Engineer: What is the target, and where does the binder sit?

Analyst: It is a bacterial RES domain-containing protein. The site combines a hydrophobic patch with polar and charged loops. Nothing here has been made or tested; structures and binding effects alike are computed.

Engineer: The target sequence is MRIWRISNYADLRGSGGIRAGGRWHSRGSPIVYCAENPGTALLEVLVHLEIDDPEDVPDSYQLLSIDLPDAVTRQELDRALLPDDWRGRSELTRSLGDTWLKNMSSAVLFVPSAIVPYTVNALINPLHSDSTRLRILAVDRYPFDERLFKGYGGTKP

The starting 64-residue minibinder, our first reference, is QRRKMTFEEVLELAKEQVRERFPRFAREEALTGDESISFWYNVEFAQGRLARENGMTVAELFSQ

Folding the sequences together gives this model.
Amino acid sequence: MRIWRISNYADLRGSGGIRAGGRWHSRGSPIVYCAENPGTALLEVLVHLEIDDPEDVPDSYQLLSIDLPDAVTRQELDRALLPDDWRGRSELTRSLGDTWLKNMSSAVLFVPSAIVPYTVNALINPLHSDSTRLRILAVDRYPFDERLFKGYGGTKP
Amino acid sequence: QRRKMTFEEVLELAKEQVRERFPRFAREEALTGDESISFWYNVEFAQGRLARENGMTVAELFSQ
């Protein structure tokens, strides 16, 4: 199975999770956020970009293709644990993710995407022993299609 | 002679620029999970711009 991440960091150490919390983890834990496909990974980046001026328009992104072998333990978050308003309840989703990290019950946890319905993201616990079997298969830099930013950058000269 | 900026110098400048342009990130310890993700994406793209302004590729910056 393949999972995908957009990041300038070409590793799976999850050091960013130590420096900052996210939707599914509290600050202080290494973790890697991945998407189930490149399109979801790109949408996750695009919804978070802040662009005021044309000079702020990014030109490219780095895409990681990651192999998730069958031998690597994985779990799916039970949707019954999530109330309808879960997207606005970061303490709840952080608690669920923190419990998974602490318990070491799997190397990967599939969670629902907050922005794309019927879609999952994949969380990697770098401290789980199975995580050493995850492999970055490709590290490639791709141009953004300029049409993604027409509303921000206006017409380019 | 101009010296190249280190990864840490670029990172701290990138964080400062993102906070200055987007004041809602100014207190990053108070950010929600979604806002924290947004802050760090914008920092990473600012690092890419700063690398180019300092005569580096993004790959050169992140290999330090």

Mutations are always the binder's. Its Phe45, on helix 2, packs against target Val45, Leu49, Pro58 and Phe144. Would binding suffer with Phe45→Ile?

Analyst: Yes, severely, the predictions say. No reliable bound arrangement emerges. Isoleucine is shorter and branches near the backbone, so it probably cannot fill this patch as the ring does.

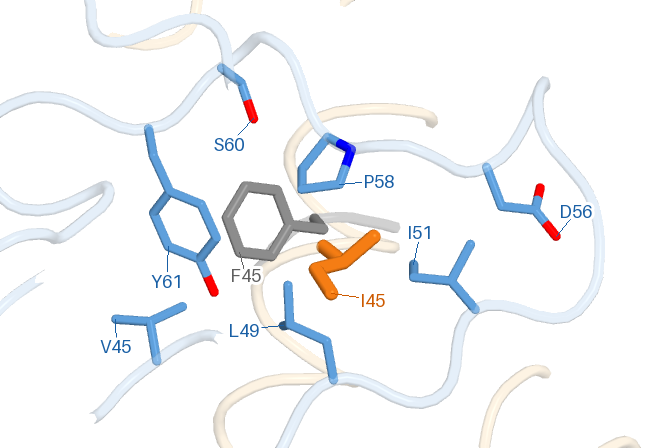
Phe45→Ile near target Val45, Leu49 and Pro58, with the old side chain gray, the new orange and target residues blue. In every panel, a dashed line is a polar contact in that particular model; some don't hold up in repeat predictions, and the text doesn't count them.

Engineer: Arg21, on helix 1, forms a salt bridge with target Asp56. Is the Arg21→Phe variant a poorer binder?

Analyst: Yes, it is predicted to be poorer. The ring only grazes target Asp52. Binder Glu44 gains contacts, but these apparently cannot replace a positive charge facing an acidic stretch.

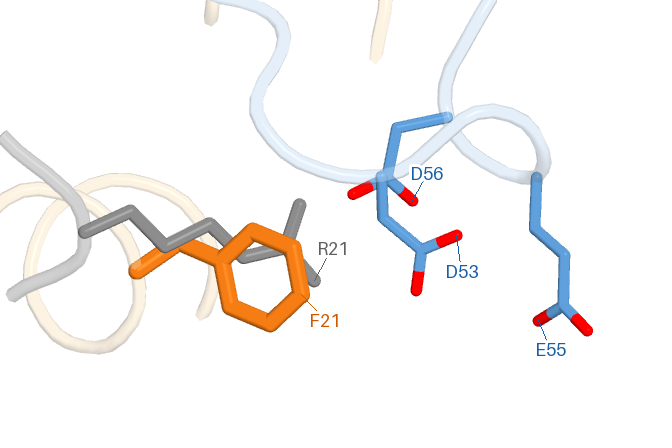
Arg21→Phe near target Asp53, Glu55 and Asp56.

Engineer: Loop residue Phe22 rests on target Glu50 and Asp52, Leu31 has no lasting partner, and Val58 on helix 3 meets target Asn8 and Arg141. Would Phe22→Ala + Leu31→Ile + Val58→Ala compromise the hold?

Analyst: Unlikely; the modelled hold stays about the same, so the reference stands. Ala22 still reaches target Glu50, Ile31 stays unengaged and Ala58 skims target Arg141. The lost packing seems dispensable.

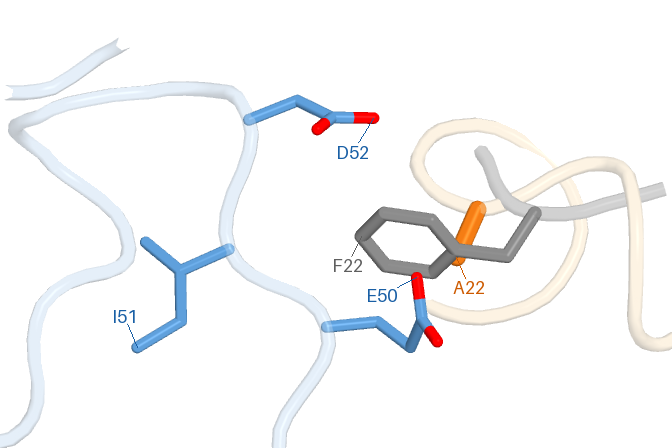
Phe22→Ala beside target Glu50, Ile51 and Asp52.

Engineer: Ala59, on helix 3, has no steady contact. Would binding suffer with Ala59→Asn?

Analyst: No, it is expected to hold steady, and the mutation is not kept. Asparagine merely brushes target Gln62 and Arg141, probably too lightly to matter.

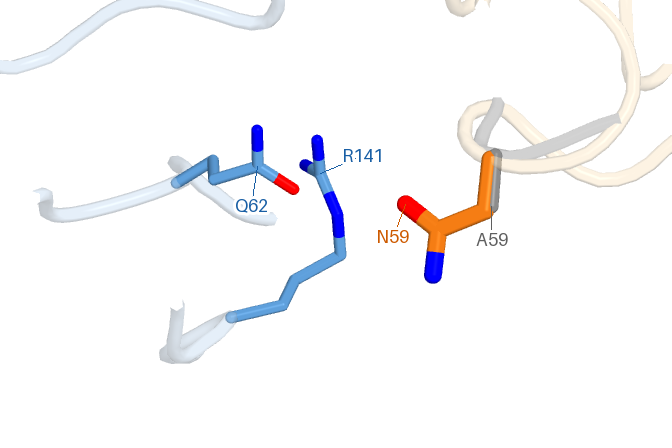
Ala59→Asn near target Gln62 and Arg141.

Engineer: Phe22 lies by the acidic loop, Phe45 in the hydrophobic patch, and Phe62 against target Asn8 and Tyr9. Does Phe22→Trp + Phe45→Leu + Phe62→Pro make a poorer binder?

Analyst: Yes, by prediction. Trp22 adds a hydrogen bond to target Asp52, but Leu45 loses target Val45 and Pro62 hardly reaches target Ala10. Reduced packing and proline's strain on a helix are both plausible causes.

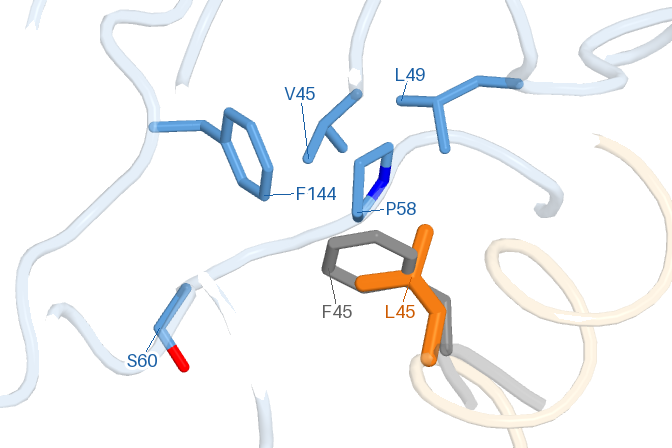
Phe45→Leu among target Val45, Leu49, Pro58 and Phe144.

Engineer: Phe7 and Glu44 pack on target Tyr9, Glu44 also hydrogen-bonds to target Asn8, Ile37 leans on target His48, and Leu31 is free. Would Phe7→His + Leu31→Met + Ile37→Gln + Glu44→Asp weaken the hold?

Analyst: Unlikely; the computed hold is similar, and the reference stays. His7 hydrogen-bonds to target Tyr9, Met31 grazes target Arg94, and Gln37 bonds to the backbone of target Arg23. Asp44 preserves the Asn8 bonds, suggesting either acid can serve.

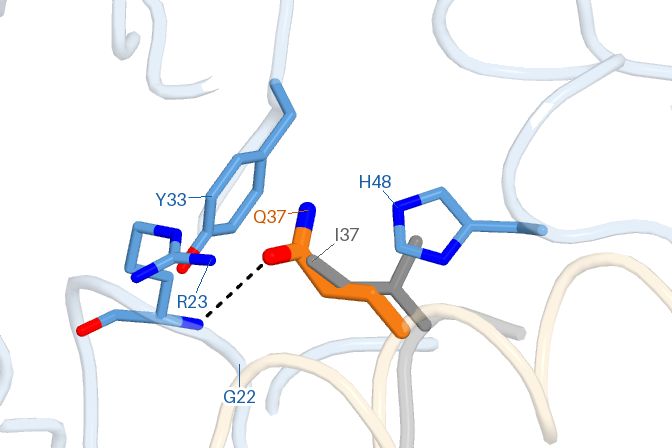
Ile37→Gln near target Gly22, Arg23, Tyr33 and His48.

Engineer: Arg21 pairs with target Asp56, Gly33 on helix 2 skims target Gly22, Arg23 and Arg94, and Phe62 covers target Asn8 and Tyr9. Would binding suffer with Arg21→Asn + Gly33→Tyr + Phe62→Val?

Analyst: Yes, predicted binding falls. Tyr33 packs on target Gly21, Gly22 and Ser90, while Val62 retains only Tyr9. Asn21 loses the salt bridge, a likely contributor given the Arg21→Phe result.

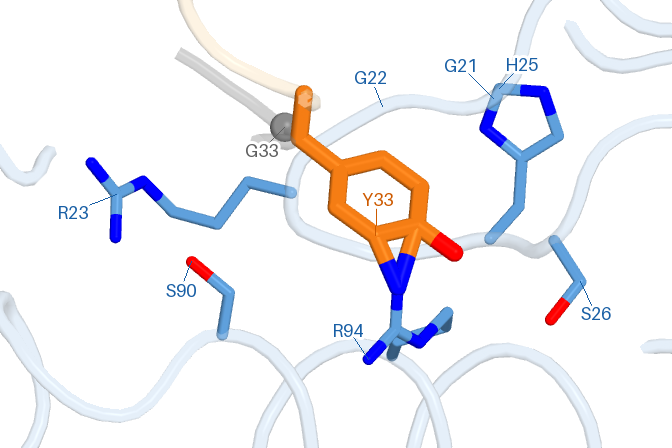
Gly33→Tyr near target Gly21, Gly22, Ser90 and Arg94.

Engineer: Besides those Arg21 and Phe62 contacts, loop residue Arg24 pairs with target Glu50, and Ser38 touches target His48. Is Arg21→Gly + Arg24→Leu + Ser38→Phe + Phe62→Ile a poorer binder?

Analyst: Yes, far poorer in the model, with no dependable placement. Removing both arginines from the acidic region could explain it, though crowding by Phe38 or the change at 62 may contribute.

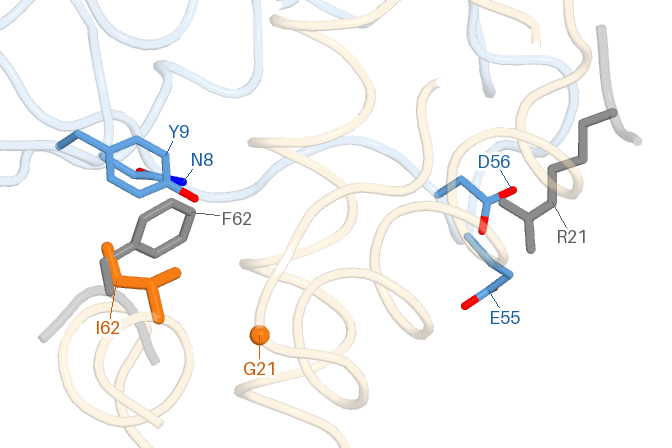
Phe62→Ile and Arg21→Gly with target Asn8, Tyr9, Glu55 and Asp56.

Engineer: Phe7 on helix 1 packs on target Tyr9. On helix 2, Glu35 lacks a partner and Tyr41 touches target Val45 and His48. Would Phe7→Tyr + Glu35→Gln + Tyr41→Lys compromise the hold?

Analyst: Unlikely; the hold is predicted to tighten, and this becomes the reference. Tyr7 adds a hydrogen bond to Tyr9, Lys41 keeps the old packing, presumably through its long carbon chain, and Gln35 remains free. No single mutation can take the credit.

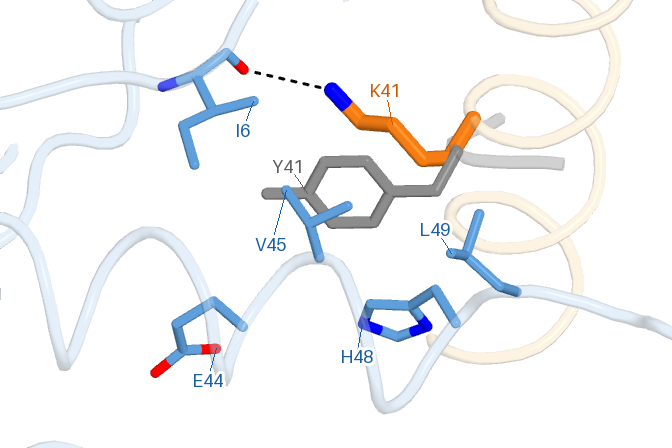
Tyr41→Lys near target Val45, His48 and Leu49.

Engineer: Tyr7 now bonds to target Tyr9, which Gln47 brushes. Ile37 packs on target Gly22 and His48, and Glu44 grips target Asn8. Would binding suffer with Tyr7→Asp + Ile37→Met + Glu44→Asp + Gln47→Glu?

Analyst: Yes, heavily; the prediction finds no convincing complex. Asp44 was tolerated earlier, so losing the ring at 7 or clustering acids near Tyr9 seems more suspect.

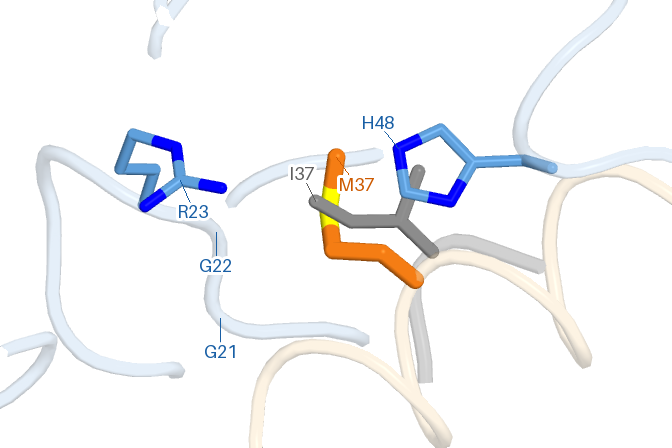
Ile37→Met near target Gly22, Arg23 and His48.

Engineer: Binder Glu44 bonds to the backbone of target Asn8 and packs on Asn8 and Tyr9. Is Glu44→Met alone a poorer binder?

Analyst: Yes, much poorer by prediction, without a trustworthy bound position. Methionine lacks the carboxylate that glutamate and aspartate share, which probably anchors the binder to that backbone.

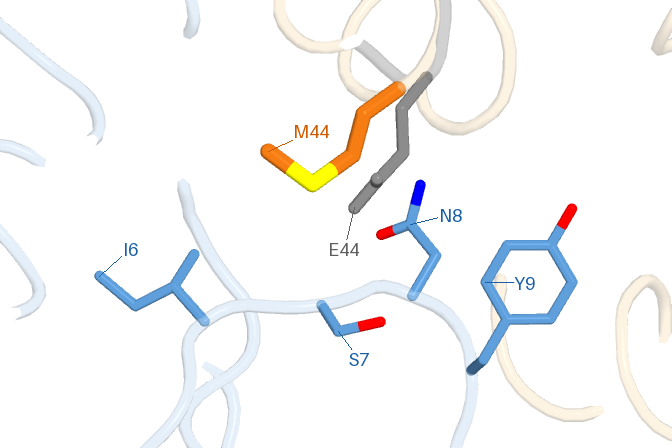
Glu44→Met beside target Ser7, Asn8 and Tyr9.

Engineer: Asp34 grazes target His48, Trp40 lies on target Arg19, and Val58 meets target Asn8 and Arg141. Would Asp34→Phe + Trp40→Leu + Val58→Gln loosen the hold?

Analyst: Yes, the expected loss is large. Phe34 packs on His48, but Leu40 scarcely reaches Arg19 and Gln58 loses Asn8. Since alanine was tolerated at 58, the missing tryptophan surface is a plausible, unisolated cause.

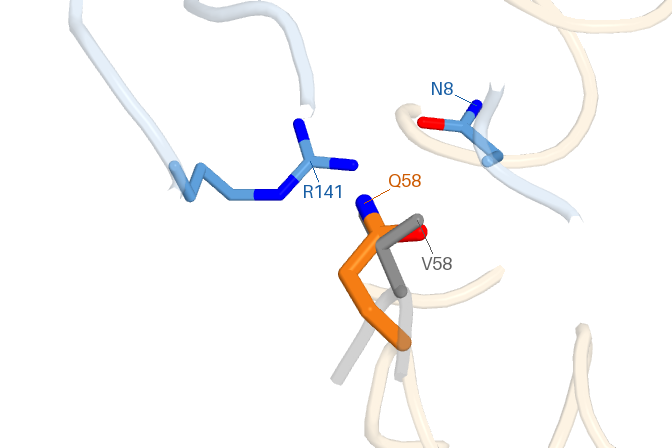
Val58→Gln near target Asn8 and Arg141.

Engineer: Phe62 still packs on target Asn8 and Tyr9. Would binding suffer with Phe62→Tyr?

Analyst: Yes, modelled binding drops. Tyrosine keeps both contacts, while binder Glu44 loses its packing on Tyr9. The contacts do not clearly explain the decline.

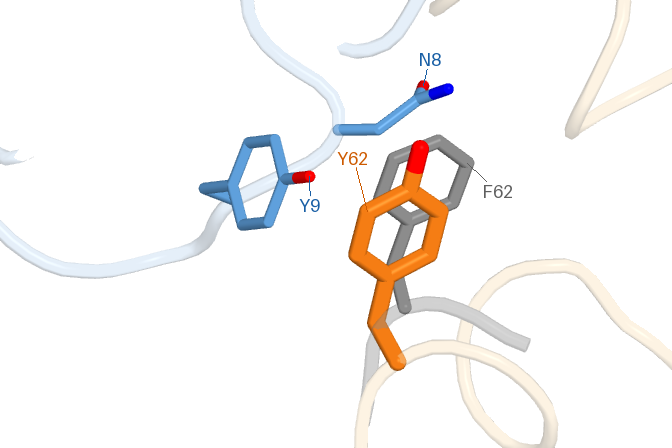
Phe62→Tyr beside target Asn8 and Tyr9.

Engineer: Gly33 now just skims target Gly21. Is Gly33→Glu a poorer binder?

Analyst: No, it is predicted to be better and becomes the reference. Glu33 forms a salt bridge with target Arg94, likely the main gain, and glutamate also suits a helix better than glycine. Binder Arg24 adds a bridge to target Asp52.

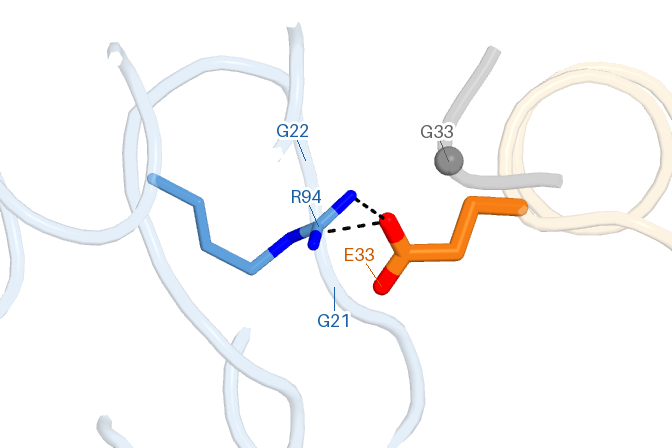
Gly33→Glu near target Gly21, Gly22 and Arg94.

Engineer: Asn42, on helix 2, bonds to the backbone of target His48 and Glu50 and packs on Leu49 and Glu50. Would Asn42→Arg compromise the hold?

Analyst: Yes, the computed hold weakens. Arginine bonds to the backbone of Leu49 and Glu50, but binder Phe22 loses its packing and Arg24 its bridge to target Asp52. The longer side chain may push the binder's loop away.

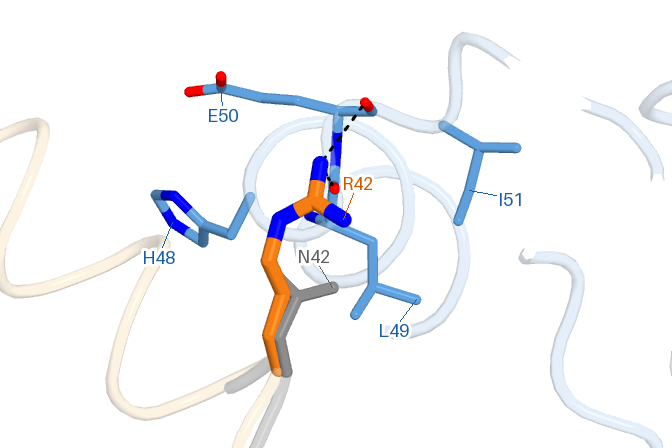
Asn42→Arg beside target His48, Leu49 and Glu50.

Engineer: Gln47 brushes target Tyr9, Val58 packs on target Asn8 and Arg141, and Ala59 and Ser63 have no steady partners. Would binding suffer with Gln47→Glu + Val58→Leu + Ala59→Asn + Ser63→Asp?

Analyst: No, predicted binding improves, giving a new reference. Glu47 bonds to target Tyr9 and pairs with Arg19. Leu58 packs on target Asn8 and Tyr9, Asn59 bonds to target Asp11 and the Ala10 backbone, and Asp63 pairs with target Arg13. Asn59 alone changed little and Glu47 appeared in a losing round, so context probably matters, perhaps through helix 3 shifting.

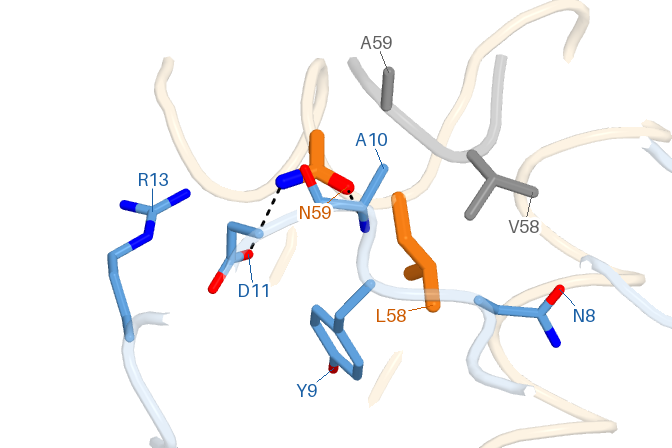
Val58→Leu and Ala59→Asn along target Asn8 to Asp11 and Arg13, with the old binder laid onto the new pose.

Engineer: Glu33 engages target Ser90 and Arg94, Ile37 target Gly22 and His48, Asn59 target Tyr9 through Asp11, and Phe62 now target Arg13. Is Glu33→Asp + Ile37→Asp + Asn59→Gln + Phe62→Met a poorer binder?

Analyst: Yes, far poorer in prediction. Asp33 keeps only Arg94, Asp37 only His48, Gln59 loses its hydrogen bonds, and Met62 moves to Tyr9. Binder Tyr7 also loses Tyr9, and Glu47 loses Arg19. Side-chain length probably matters to this polar network.

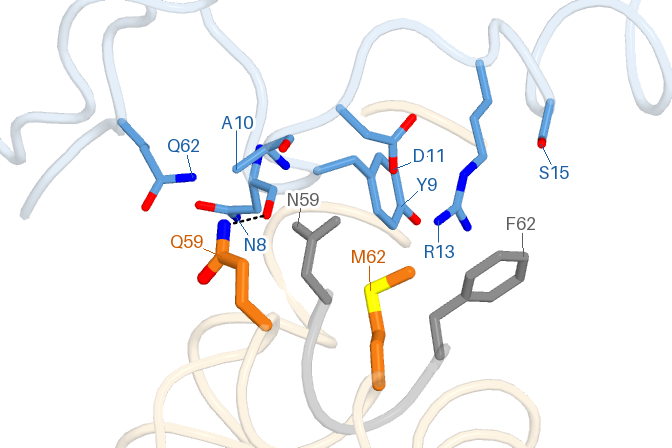
Asn59→Gln and Phe62→Met near target Tyr9, Ala10, Asp11 and Arg13.

Engineer: Which design is best overall?

Analyst: The one carrying Phe7→Tyr + Gly33→Glu + Glu35→Gln + Tyr41→Lys + Gln47→Glu + Val58→Leu + Ala59→Asn + Ser63→Asp. It is predicted to bind far better than the start, with a confidently modelled interface.

Its sequence is QRRKMTYEEVLELAKEQVRERFPRFAREEALTEDQSISFWKNVEFAEGRLARENGMTLNELFDQ

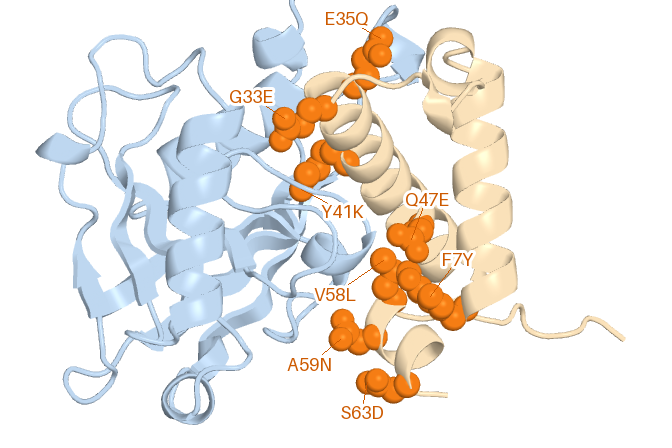
The final complex, with the target pale blue, the binder pale orange and side chains differing from the start as orange spheres.

Engineer: What does this target want from a binder?

Analyst: The predictions favor Phe45 in the hydrophobic patch, an acid at 44 against target Asn8, and compact Asn42 along the backbone at target Glu50. Charges should complement the target: binder Arg21 and Arg24 toward its acidic stretch, and Glu33 toward its Arg94.

From combined mutations, they less certainly favor Glu47 and Asp63 facing target Arg19 and Arg13, rings at 7 and 40, and Leu58 with Asn59 along target Asn8 to Asp11. They favor keeping Phe62, and avoiding aliphatic replacements at 45, neutral residues at 21, methionine at 44 and arginine at 42.